A nanobody against an Lrp/AsnC family regulator

The starting design is a nanobody modelled against a helix and a neighbouring strand of an Lrp/AsnC family transcriptional regulator from a Candidatus Bathyarchaeota archaeon. All structures and outcomes described here are computed predictions, and none has been measured in the laboratory.

Target sequence: MKFISSQCYLNIGLEAIILVRVSSSFQGNIEKVLKISGVKKVYELTGDIDLLIEVEASSETDLRRIVDEILNIKGVESTDTRVILSRMVK

Starting design: EVQLAESGGGLVEPGGSLRLSCAASGRGVRIFSMGWGRQAPGKQRELVATILNDGSIYYVDSVKGRFTISRDNAKNTVYLQMNSLKPEDTAVYYCNAVFRDRSGVYELSWGQGTQVTVSS

Residues are numbered sequentially along each chain, without an antibody numbering scheme. The nanobody's CDR3 runs along the target strand, where Y106 forms a backbone hydrogen bond with V42, while V105 and E107 rest against K41. On the target helix, L34 meets the nanobody's V98 and L108, and K35 meets framework L47 and CDR2 T50. Each trial is compared with the working design, the best so far.

Trial 1. L108V shortens a CDR3 leucine that lies against target L34 and K35. The variant is a much poorer predicted binder, with no reliable placement on the target. Valine is still hydrophobic, but probably lacks the reach to cover L34.

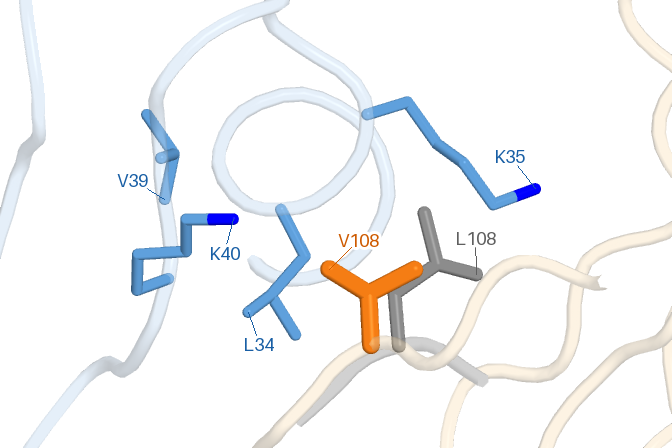
L108V near target L34, K35, V39 and K40, with the old side chain in gray, the new one in orange and target residues in blue. In every panel, a dashed line is a polar contact in that particular model; some don't hold up in repeat predictions, and the text doesn't count them.

Trial 2. N53S/V98I changes a CDR2 asparagine with no lasting target contact and the CDR3 valine touching target L34. The result is a poorer predicted binder. S53 finds no steady partner, I98 reaches target E31 as well as L34, and nanobody E107 gains a salt bridge to target K41. These added contacts do not explain the decline.

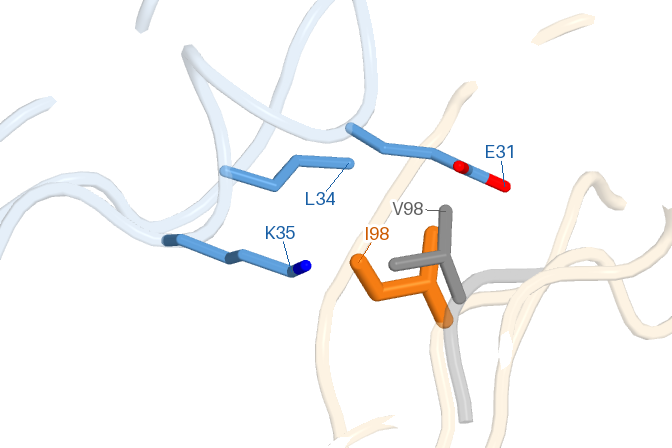
V98I beside target E31, L34 and K35.

Trial 3. L52D puts a negative charge on a CDR2 position that has no consistent contact with the target. This gives a much poorer predicted binder, and the model cannot settle on a complex. Target E31 and K35 are both nearby, and in this setting repulsion from the glutamate may outweigh attraction to the lysine.

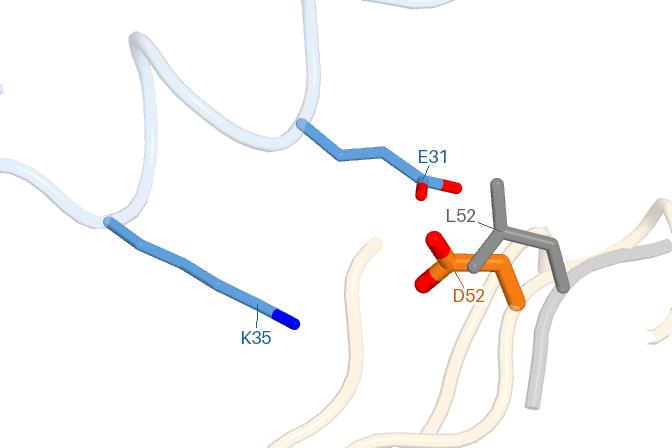
L52D with target E31 and K35.

Trial 4. V98Y/Y106K alters CDR3 on both sides of the site. V98 touches target L34, while Y106 lies against target I30 and E44 and hydrogen-bonds to E44 and the V42 backbone. A much poorer predicted binder results, without a dependable pose. Tyrosine may crowd position 98, or lysine may be a poor substitute for the ring at 106.

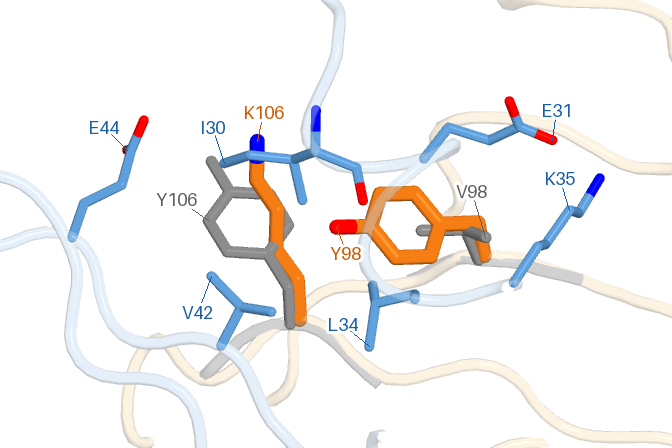
V98Y/Y106K laid onto the earlier design's pose, with target I30, E31, L34, V42 and E44.

Trial 5. S33D replaces a CDR1 serine that only grazes target E31 and K35. The variant is a much poorer predicted binder and docks uncertainly. A larger, charged side chain may be hard to accommodate so near E31.

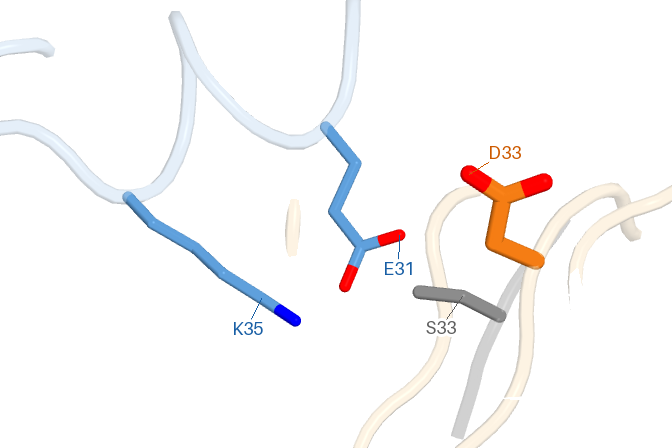
S33D near target E31 and K35.

Trial 6. S33G/T50V removes that serine's side chain and replaces the CDR2 threonine that hydrogen-bonds to target K35. Together they make a much poorer predicted binder, with no clear binding mode. Valine has threonine's shape but no hydroxyl to offer the lysine, and glycine could loosen CDR1. Either might be responsible.

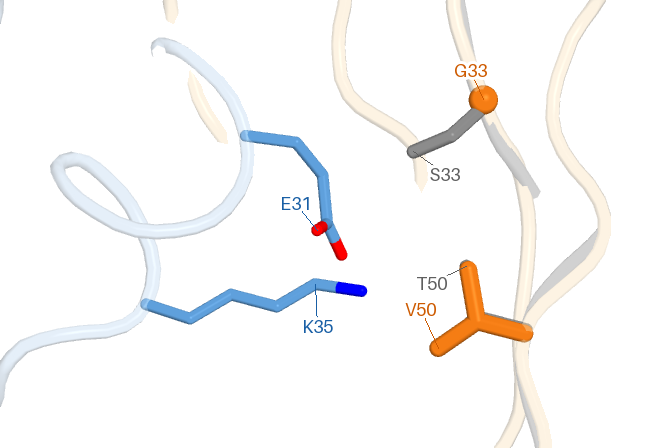
S33G/T50V laid onto the earlier design's pose, with target E31 and K35.

Trial 7. T50K exchanges the same hydrogen-bond partner of target K35 for lysine. It is a much poorer predicted binder, for which no convincing complex emerges. A long, positive side chain would probably crowd and repel K35.

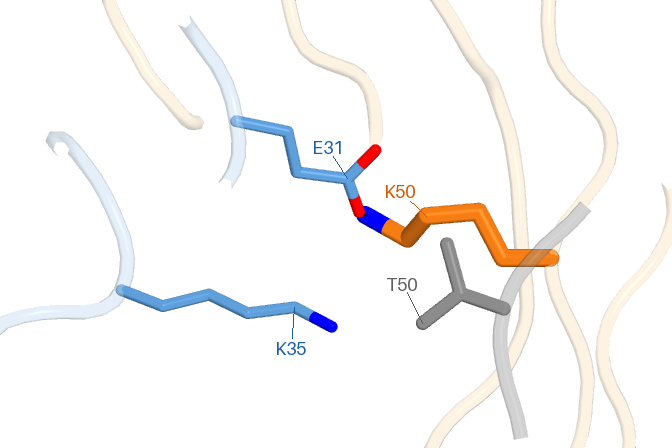
T50K with target E31 and K35.

Trial 8. N96T/V105T changes two CDR3 residues: N96 brushes target K35, and V105 sits against target K41 and Y43. The pair yields a much poorer predicted binder of uncertain orientation. A hydroxyl at 105 may suit the nonpolar parts of those side chains badly, although the change at 96 could matter as much.

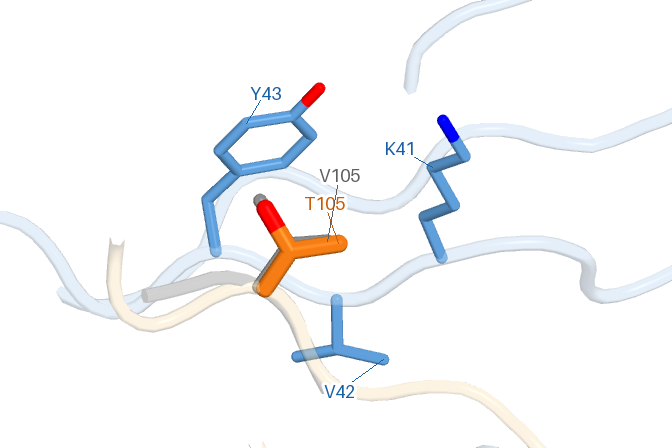
V105T laid onto the earlier design's pose, with target K41, V42 and Y43.

Trial 9. N53S, now alone, shortens the CDR2 asparagine that has no steady partner. The variant is a better predicted binder and becomes the working design. S53 hydrogen-bonds to target E31, with backbone participation, probably because its small size allows a close approach. Nanobody S33 and L52 also settle against E31. Target K35 gains a hydrogen bond from N96, while losing the one from T50 and its contact with L108. By comparison, V98I appears to have been the liability in trial 2.

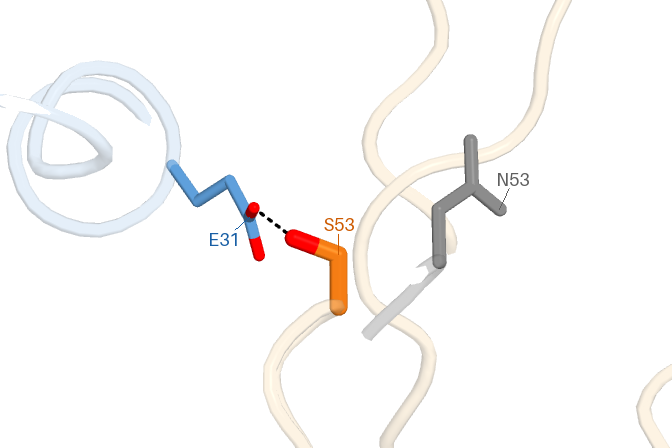
N53S beside target E31.

Trial 10. L52I/L108V changes the leucine now touching target E31 and K32, along with the leucine on target L34. This is a much poorer predicted binder, lacking a trustworthy pose. L108V was damaging alone in the starting design and could account for the result, so little is learned about isoleucine at 52.

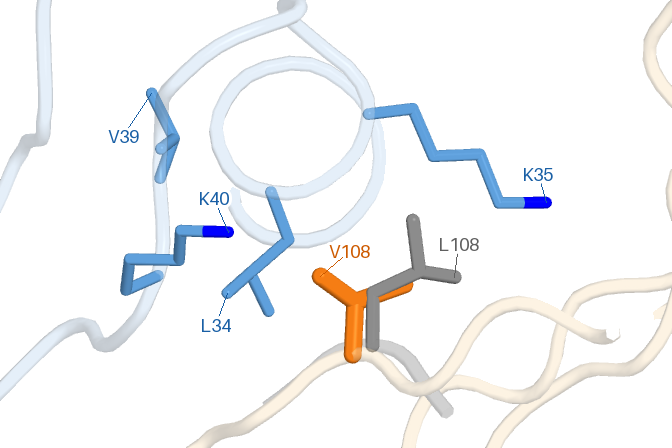
L108V with target L34, K35, V39 and K40.

Trial 11. F32G/Y106G removes two aromatic rings. CDR1 F32 touches target E31, while Y106 contacts target I30, L34 and E44 and pairs with the V42 backbone. The outcome is a much poorer predicted binder that cannot be placed reliably. Lost contact surface and more flexible loops are plausible causes, but the mutations cannot be judged separately.

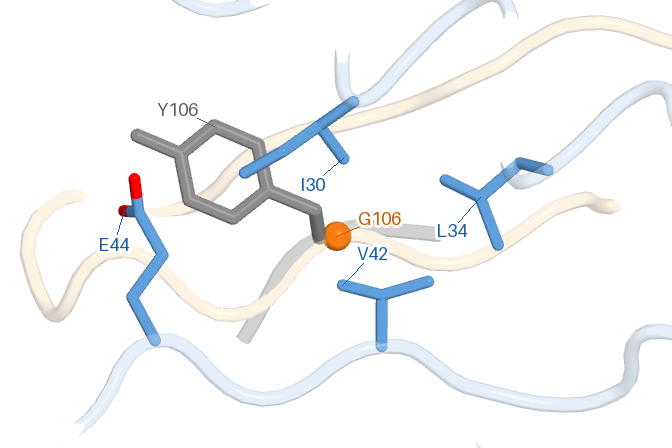
Y106G with target I30, L34, V42 and E44.

Trial 12. E107T replaces the CDR3 glutamate lying along target K41. The change produces a much poorer predicted binder with no well-defined complex. Threonine is shorter and neutral, so it probably gives up both contact and electrostatic attraction on this lysine-rich strand.

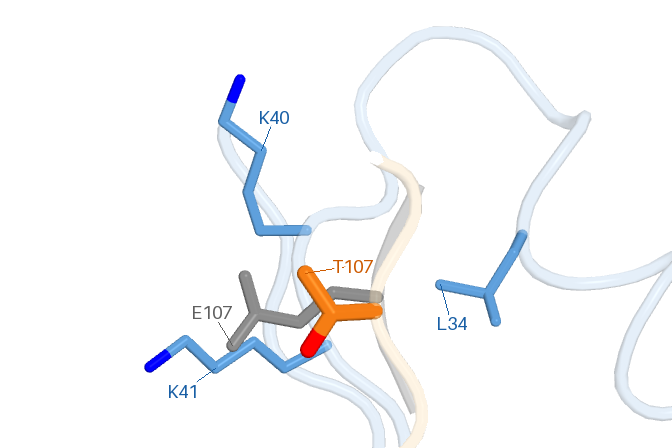
E107T near target L34, K40 and K41.

Trial 13. L52G strips away the CDR2 side chain resting on target E31 and K32. The variant is a much poorer predicted binder, and its position on the target is unresolved. Glycine offers nothing in place of the lost contact and may make the loop too mobile.

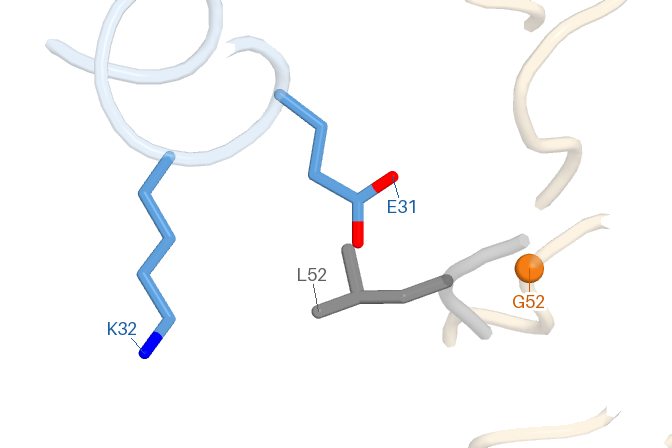
L52G with target E31 and K32.

Trial 14. F32L/L52D changes the phenylalanine touching target E31 and the leucine touching target E31 and K32. The combination is a better predicted binder and is carried forward. L32 keeps the E31 contact, and D52 forms a salt bridge with target K35 despite lying near the like-charged E31. The nanobody loses the contacts of S33 with E31 and Y106 with L34, and the N96 hydrogen bond to K35. Since L52D alone did badly in trial 3, S53, L32 or both may help position the aspartate to use the lysine.

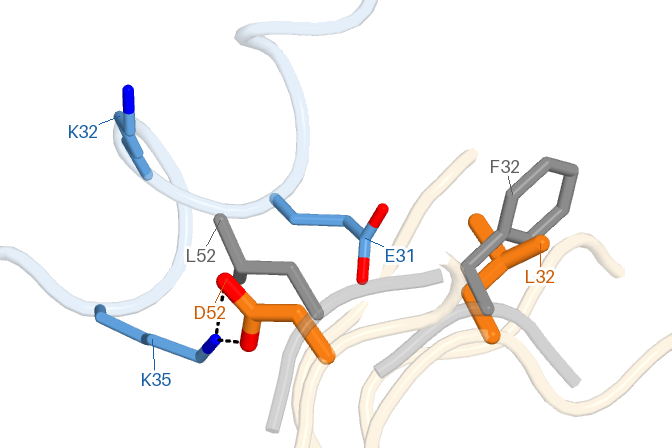
F32L/L52D with target E31, K32 and K35.

Trial 15. S53G/Y106F removes the serine hydroxyl bonded to target E31 and the tyrosine hydroxyl bonded to target E44. A much poorer predicted binder follows. F106 retains contact with target I30 and E44 and the backbone bond to V42, but loses the E44 hydrogen bond. G53 no longer engages the target, and the D52 salt bridge and L32 contact disappear, although S33 now bonds to E31 and L108 touches K35. This pattern suggests a dislodged CDR2, without isolating either mutation.

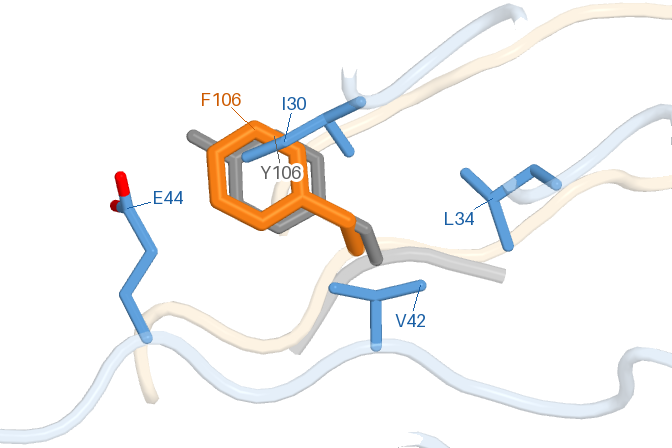
Y106F with target I30, L34, V42 and E44.

Trial 16. V98I/L108I puts isoleucine at two CDR3 positions that touch target L34, with V98 also touching E31. The variant is a better predicted binder and becomes the working design. I98 keeps both contacts, while I108 stays on L34 and adds a backbone hydrogen bond with target K40. Nanobody T50 regains its bond to K35, whereas L32 leaves E31 and Y106 loses its hydrogen bond to E44. Isoleucine favors extended backbones and reaches farther than valine, which may suit position 108, but neither mutation can be credited alone.

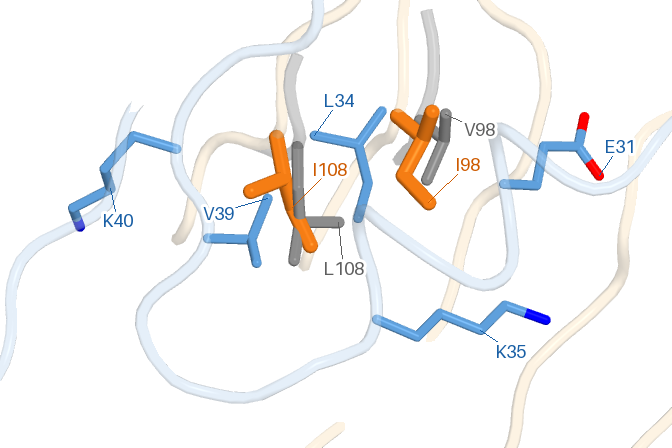
V98I/L108I with target E31, L34, K35, V39 and K40.

Trial 17. I108P replaces the isoleucine that covers target L34 and pairs with the K40 backbone. The result is a poorer predicted binder. Proline touches K40 but loses both the backbone bond and the L34 contact. Its lack of an amide hydrogen probably hinders strand pairing. New contacts of nanobody D52 with E31 and Y106 with L34, and a restored Y106 bond to E44, do not compensate.

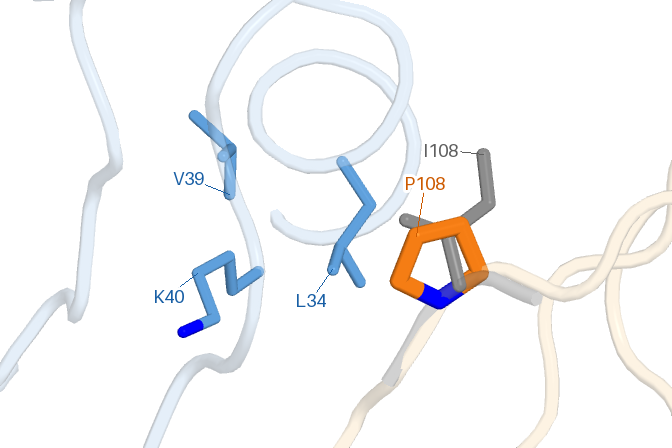
I108P with target L34, V39 and K40.

Trial 18. Y58D changes a CDR2 tyrosine with no regular target contact. The variant is about as good a predicted binder as the working design and is not kept. D58 also stays clear of the target, which probably explains the tolerance, although nanobody T50 loses its hydrogen bond to K35.

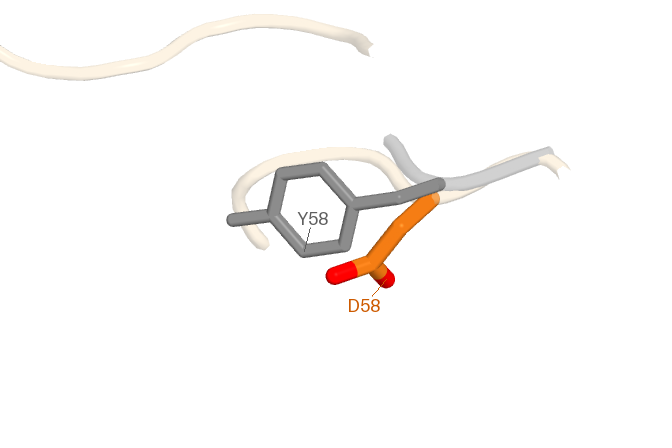
Y58D, with no target residue close enough to be drawn.

The best design is that of trial 16, carrying F32L/L52D/N53S/V98I/L108I. It is a much better predicted binder than the starting design, and its interface is modelled with confidence.

Final design: EVQLAESGGGLVEPGGSLRLSCAASGRGVRILSMGWGRQAPGKQRELVATIDSDGSIYYVDSVKGRFTISRDNAKNTVYLQMNSLKPEDTAVYYCNAIFRDRSGVYEISWGQGTQVTVSS

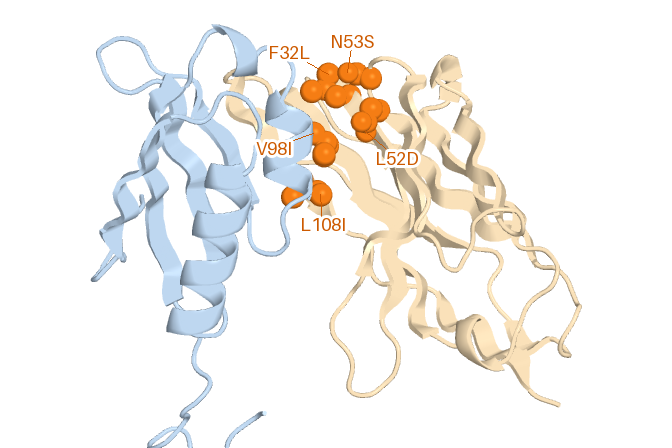
The final complex, with the target in pale blue, the nanobody in pale orange and side chains that differ from the start as orange spheres.

Along the target strand, the predictions favor a CDR3 that pairs its backbone with V42 and K40 through nanobody positions 106 and 108. They favor a long aliphatic residue at 108 to cover target L34, and a glutamate at 107 beside target K41. Valine at 105 and an aromatic ring at 106 also carry the interface, though they were changed only alongside other residues. The tyrosine's hydrogen bond to target E44 appears dispensable.

On the helix, the predictions favor small polar partners: serine at 53 for target E31, and threonine at 50 for target K35, with L47 alongside. Aspartate at 52 is favored only in the company of S53 and L32, and isoleucine at 98 only in the later design that includes I108. They disfavor valine or proline at 108, threonine at 107, lysine at 50, aspartate at 33 and glycine at 52.